The target is a DUF6817 domain-containing protein from Pseudomonadota.

Target sequence: MNAAHAALLQKLDAHVTSHSRRALLDHLQGTHDLLVEWGNEPDICVAGLFHSIYGTYAFDKRSADMSMRDEIRDVIGAEAERLVDLFCVTDRRCFYEHLGESRFSLRDIVHDRDLDLDRNTLAALIEIEVANILDQIPHRSQKKAQRAAECYADAFTRSRDYISPAAAGAAERCFNAVLTEWGRFNGDRSI

Starting binder sequence: MDEEIYEALKALAYVEQESGILAPEDFTEEQLEVIKKNKPEIKKEFVKIFKTSEAIDELYDDL

Predicted structure:
Amino acid sequence: MNAAHAALLQKLDAHVTSHSRRALLDHLQGTHDLLVEWGNEPDICVAGLFHSIYGTYAFDKRSADMSMRDEIRDVIGAEAERLVDLFCVTDRRCFYEHLGESRFSLRDIVHDRDLDLDRNTLAALIEIEVANILDQIPHRSQKKAQRAAECYADAFTRSRDYISPAAAGAAERCFNAVLTEWGRFNGDRSI
Amino acid sequence: MDEEIYEALKALAYVEQESGILAPEDFTEEQLEVIKKNKPEIKKEFVKIFKTSEAIDELYDDL
């Protein structure tokens, strides 16, 4: 993590729940690191590092400061911030509703509106979501990991033409390990 | 809205945004007490924000 990004994450209000500040930073770093490993452009990787900074946006949008957004854009870049904003406000179910279509609409649940997006933006959002979900799996109970596989495995497979081959492979390996009764590929000493 | 219900809703919203999966392990015992005690209002407000009850219903099934 570069020093400017670390300083910005420390400066931002904790919008998160009961999680410690350090546990959150580890998840954000882990999400970023997966995106780097998968060969994504810097803006996508940085968007992964910051993907939940507007996490309480639905409840705190009146406390959102326009100068904070300008500062965030100055530090992480306008494209990374654009992806972060979209990731934080959109209904994740919409990511997968229009795969294969020439036009994409996402539901902005914060502002109660539909957003028209291009294919590359949708692809970036799905890639970030794959990293976000996969980073969490090794640190969760078996029940929550199984629930995640039930919720996301099919959707990520259907997204193969949008996401990087590395992301798709990582998701398949992760969820196959979770769903296997032998479970030897979860987050402990197994692969 | 009651302050403790508001704080419980913030905690629920954060977990929903991070994974879309709510489990008892995500919350403190104090938070879970508030969530259990105030089910009608919490579920109503959660659905207003996220437009679905799936994740919150799964949580309540586990409590």

All structures and outcomes here are computed predictions, not laboratory measurements.

Q: Round 1 tries p.Gln17Trp in the binder's first helix. How does it fare?

A: The modelled interface deteriorates, so the starting design remains the running best. Trp17 keeps the hydrogen bonds Gln17 makes to target Cys88 and Arg92, and also packs against both. These contacts do not explain the setback, though the ring may be too bulky here.

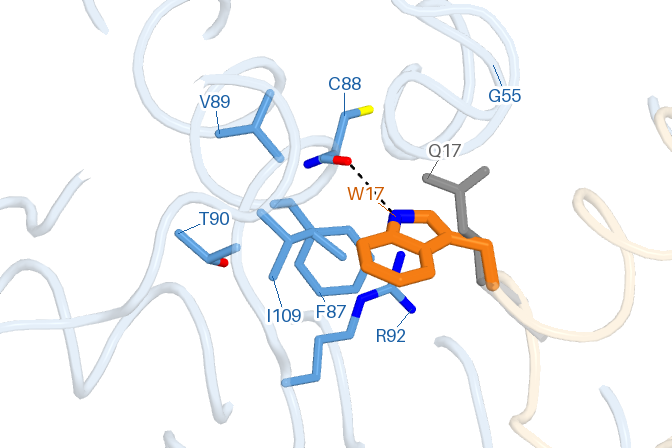
Close-up of p.Gln17Trp, with the old side chain gray, the new one orange and target residues, including Cys88, Thr90 and Arg92, blue. Throughout, dashed lines are the polar contacts of just the one model drawn; the text follows the consensus of the predictions, so the two can differ.

Q: What does p.Leu9Met, also in helix 1, do in round 2?

A: It comes out ahead in the prediction and is carried forward. Both leucine and methionine rest against target Phe59, while binder Lys10 moves from that ring to target Thr56. The more flexible methionine may fit the aromatic surface better, but the contacts reveal little.

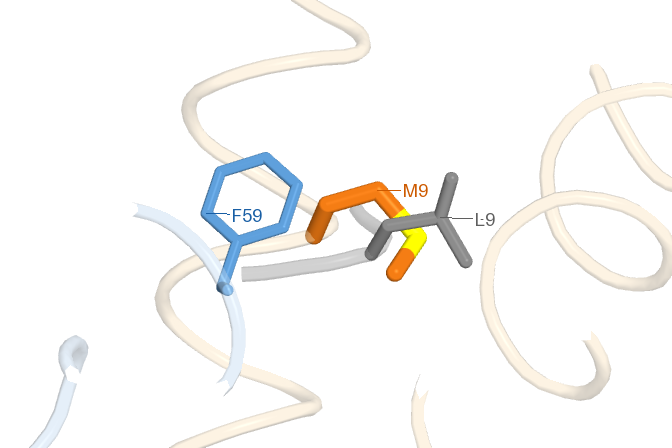
The p.Leu9Met mutation beside target Phe59.

Q: Round 3 makes p.Tyr6Arg, early in helix 1. What happens?

A: The design underperforms in silico, and the mutation is dropped. Tyr6 lies against target Phe59 and hydrogen-bonds to target Asp60. Arg6 does neither and sits near the target's Arg62, so lost contacts and repulsion between positive charges are plausible costs.

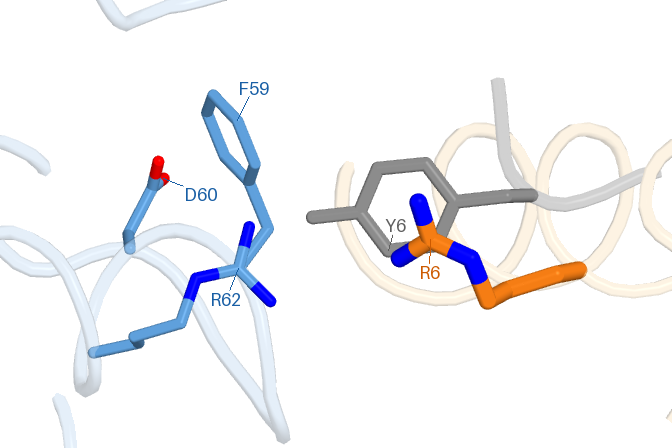
The p.Tyr6Arg mutation with target Phe59, Asp60 and Arg62.

Q: Round 4 combines two helix 1 mutations, p.Tyr6Arg/p.Glu16Arg. How does the pair compare with the running best?

A: It is predicted to bind more tightly, and both mutations join Met9 in the running best. Glu16 has no stable partner, whereas Arg16 forms a salt bridge with target Asp91 and lies along target Arg93, despite their like charges. This time Arg6 pairs with target Asp60, and binder Gln17 gains hydrogen bonds to the backbone of target Thr90 and Arg92. Since p.Tyr6Arg alone falls behind, Arg16 probably drives the gain, by itself or together with Arg6.

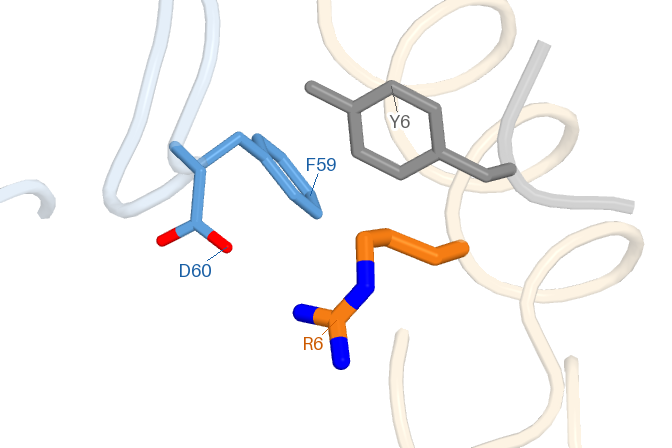
The p.Tyr6Arg mutation of round 4, with target Phe59 and Asp60.

Q: In round 5, p.Phe50Asp puts an acid in helix 2. What is the result?

A: The modelled interface deteriorates sharply, and Phe50 stays. Asp50 gains a salt bridge to target Arg93 but gives up the ring's packing against target Ile109. Binder Gln17 also loses its hold on Ile109 and its bonds to the backbone of target Thr90 and Arg92. A charge pair seems a poor substitute for this hydrophobic contact.

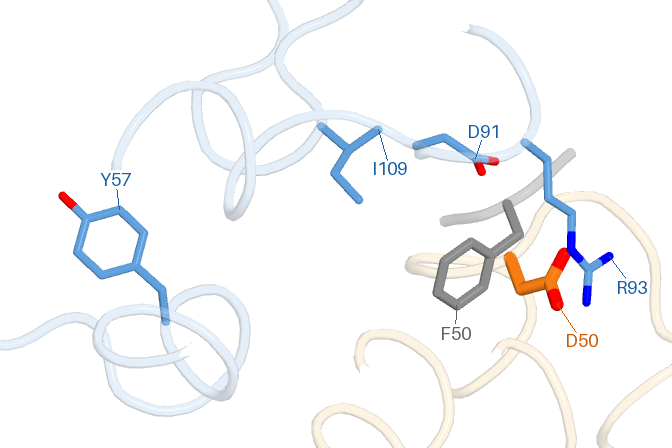
The p.Phe50Asp mutation among target Tyr57, Asp91, Arg93 and Ile109.

Q: Round 6 brings p.Glu25Asn, in the loop after helix 1. How does it do?

A: It comes out behind in the prediction and is set aside. Glu25 hydrogen-bonds to both the backbone and side chain of target Ser141 and leans on target Lys144. Asn25 makes no lasting contact, probably because it is shorter and lacks a negative charge to suit this basic patch.

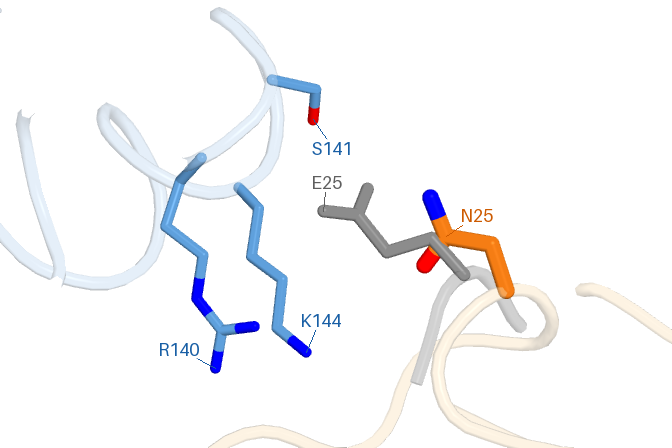
The p.Glu25Asn mutation near target Arg140, Ser141 and Lys144.

Q: What follows from p.Glu18Asp/p.Phe50His, in helices 1 and 2, in round 7?

A: The design is predicted to bind much more weakly, and neither mutation is kept. Glu18 hydrogen-bonds to target His27 and His51 and forms a salt bridge with target Arg92. Asp18, one carbon shorter, retains only the bonds from its backbone to target Asn132 and Gln136, which suggests that reach matters. Meanwhile, His50 only grazes target Ile109, where Phe50 packs. Either mutation, or both, could be responsible.

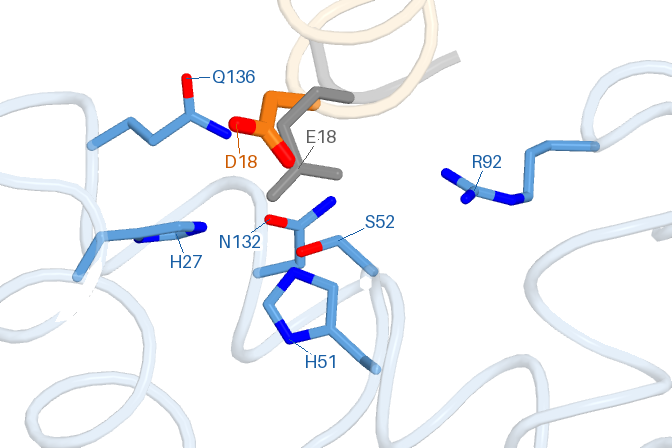
The p.Glu18Asp mutation with target His27, His51, Ser52, Arg92, Asn132 and Gln136.

Q: Round 8 tests p.Phe50Ile in helix 2. What is its effect?

A: It underperforms badly in silico, leaving the running best unchanged. Ile50 loses the contact with target Ile109 and merely brushes target Asp91. As in round 5, binder Gln17 lets go of Ile109 and the backbone of target Thr90 and Arg92. Hydrophobicity alone appears insufficient: the size and shape of phenylalanine may help seat Gln17.

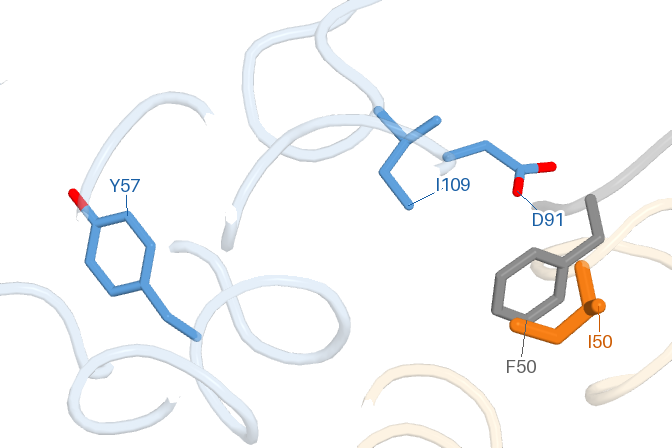
The p.Phe50Ile mutation with target Tyr57, Asp91 and Ile109.

Q: Round 9 introduces p.Ala11Ile in helix 1. How does the design respond?

A: The modelled interface improves, and Ile11 enters the running best. Ala11 has no consistent contact, but the larger isoleucine reaches target Val16. This hydrophobic pairing apparently outweighs the packing that binder Lys10 and Ala13 lose against target Phe59.

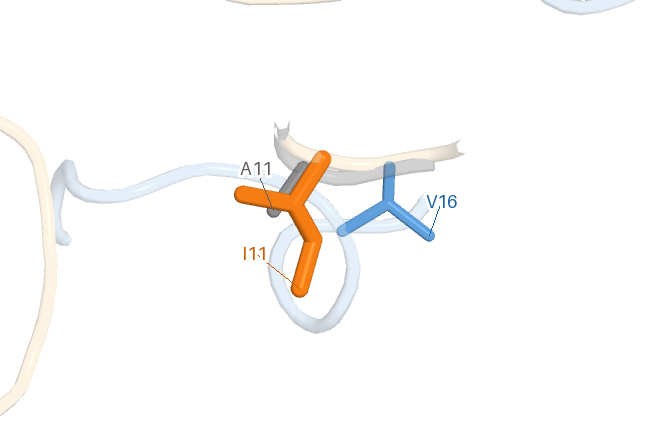
The p.Ala11Ile mutation next to target Val16.

Q: In round 10, p.Glu25Arg changes the loop after helix 1. Where does it land?

A: Far behind in the prediction, so Glu25 remains. Arg25 only skims target His139 and Ser141, without glutamate's hydrogen bonds to Ser141 or its packing on target Lys144. Binder Ser19 and Asp26 also lose contacts with that lysine, and new salt bridges from helix 3 to target Arg147 do not compensate. The setback is larger than with asparagine, as might be expected of a positive charge in a basic patch.

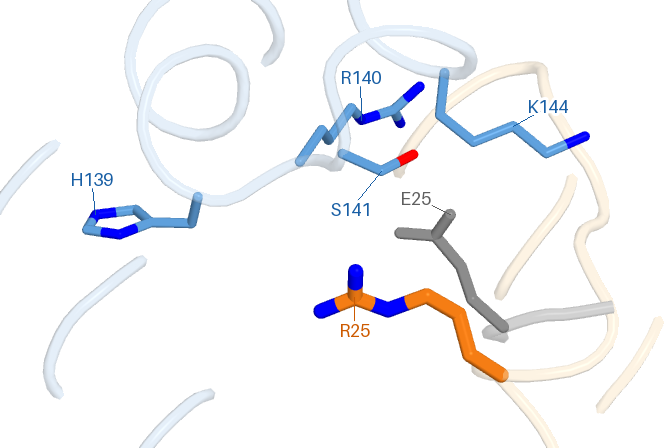
The p.Glu25Arg mutation near target His139, Arg140, Ser141 and Lys144.

Q: Round 11 applies p.Arg16Lys/p.Lys51Leu, in helix 1 and the loop after helix 2. What is the outcome?

A: Much weaker binding is predicted, and the pair is discarded. Lys16 keeps the positive charge but loses arginine's salt bridge to target Asp91 and its packing on target Arg93. Leu51 removes a like charge near target Arg107 and finds no partner of its own. Losing arginine's long, flat-tipped side chain is a likely cost, consistent with round 4, but neither mutation is tested alone.

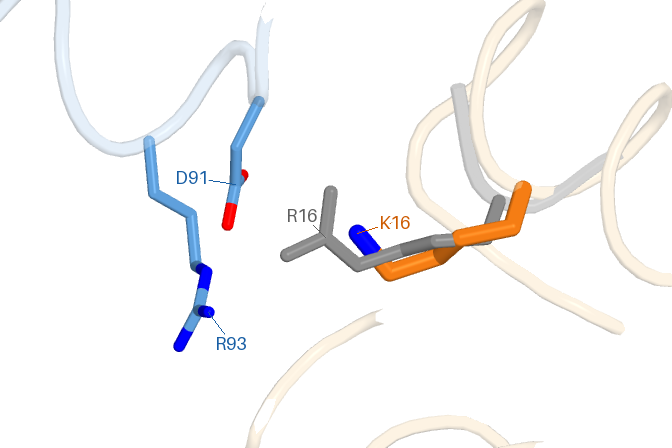
The p.Arg16Lys mutation with target Asp91 and Arg93.

Q: What does p.Asp62Ser, in helix 3, do in round 12?

A: It comes out about level in the prediction, and the running best stands. Ser62 gives up aspartate's salt bridges to target Lys143 and Arg147. Binder Glu58 pairs with Arg147 instead, which may offset the loss.

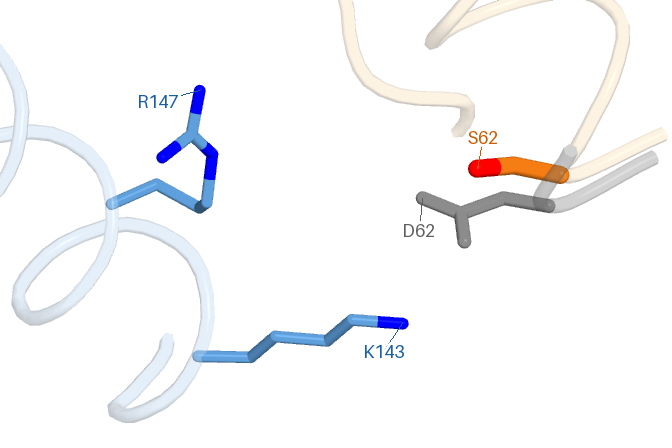
The p.Asp62Ser mutation beside target Lys143 and Arg147.

Q: Round 13 places p.Gly20Pro just past the end of helix 1. How does it fare?

A: The modelled interface deteriorates greatly, and Gly20 is retained. The glycine backbone hydrogen-bonds to target Arg93, whereas Pro20 packs against target Tyr152. The binder shifts on the target, and its Arg16 loses both the Asp91 salt bridge and the Arg93 packing. Proline's rigid ring probably cannot adopt the turn that glycine allows.

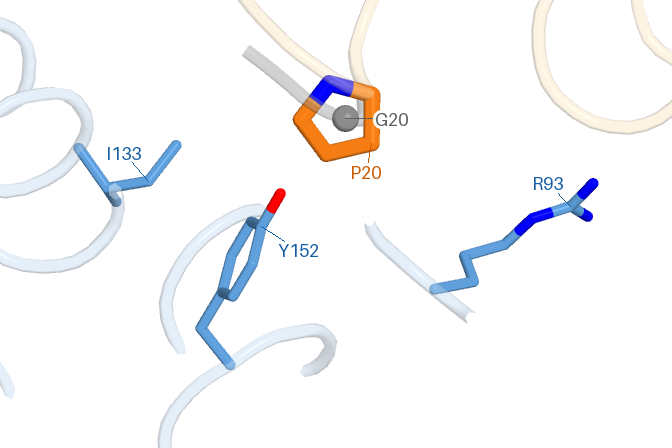
The p.Gly20Pro mutation with target Arg93, Ile133 and Tyr152.

Q: Round 14 makes p.Ala13Ile in helix 1. What happens?

A: The design performs about the same in silico, and the mutation is not adopted. Ala13 touches target Tyr57, while Ile13 touches target Phe59. Here the added bulk seems only to exchange one aromatic partner for another.

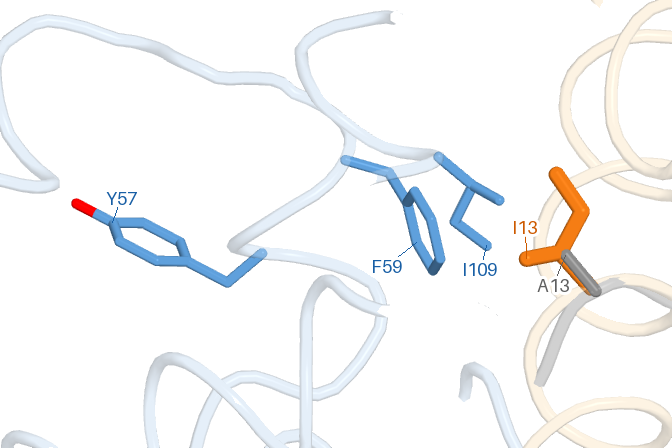
The p.Ala13Ile mutation among target Tyr57, Phe59 and Ile109.

Q: How does p.Asp62Asn, in helix 3, compare in round 15?

A: Predicted binding is essentially unchanged, so Asp62 stays. Asn62 replaces the salt bridges with a hydrogen bond to target Lys143, and binder Glu58 again takes up target Arg147. Together with the serine result, this suggests that the charge at position 62 is dispensable.

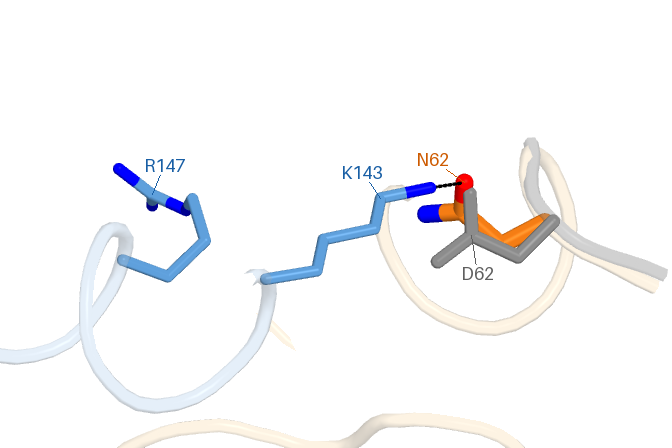
The p.Asp62Asn mutation beside target Lys143 and Arg147.

The best design overall carries p.Tyr6Arg/p.Leu9Met/p.Ala11Ile/p.Glu16Arg. It far outperforms the starting binder in silico, and its interface is predicted with confidence.

Final binder sequence: MDEEIREAMKILAYVRQESGILAPEDFTEEQLEVIKKNKPEIKKEFVKIFKTSEAIDELYDDL

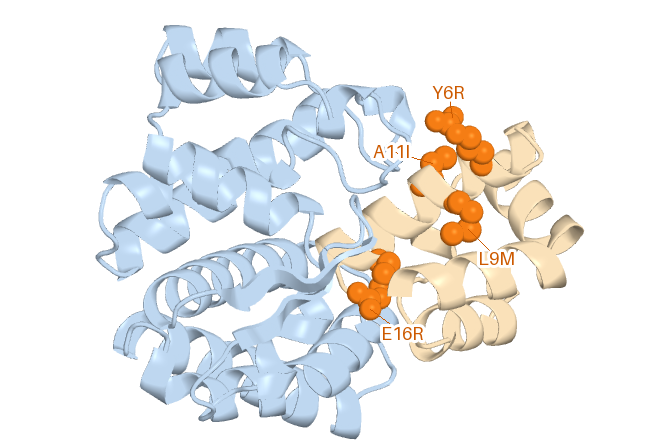
The whole final complex, with the target pale blue, the binder pale orange and the side chains that differ from the start as orange spheres.

Against this target, the predictions favor an interface built on the binder's first helix. Arginine at 16 pairs with target Asp91, methionine is preferred to leucine at 9, and isoleucine at 11 reaches target Val16. Glutamine at 17 bonds to the backbone of target Thr90 and Arg92. Glutamate at 18 extends to target His27, His51 and Arg92, although its length is never tested in isolation. Arg6, which ends up bonded to the backbone of target Phe59, is supported only in company with Arg16.

Beyond that helix, the predictions favor a flexible glycine at 20, glutamate at 25 against target Ser141 and Lys144, and phenylalanine at 50 against target Ile109. Binder positions 13 and 62 tolerate the substitutions tried. The changes to avoid, on this computed evidence, are tryptophan at 17, proline at 20, a short amide or positive charge at 25, and smaller side chains at 50, even a hydrophobic one. Lysine at 16 and aspartate at 18 also call for caution: each keeps the charge but loses the side-chain contacts, and each belongs to a pair that falls far behind in the prediction.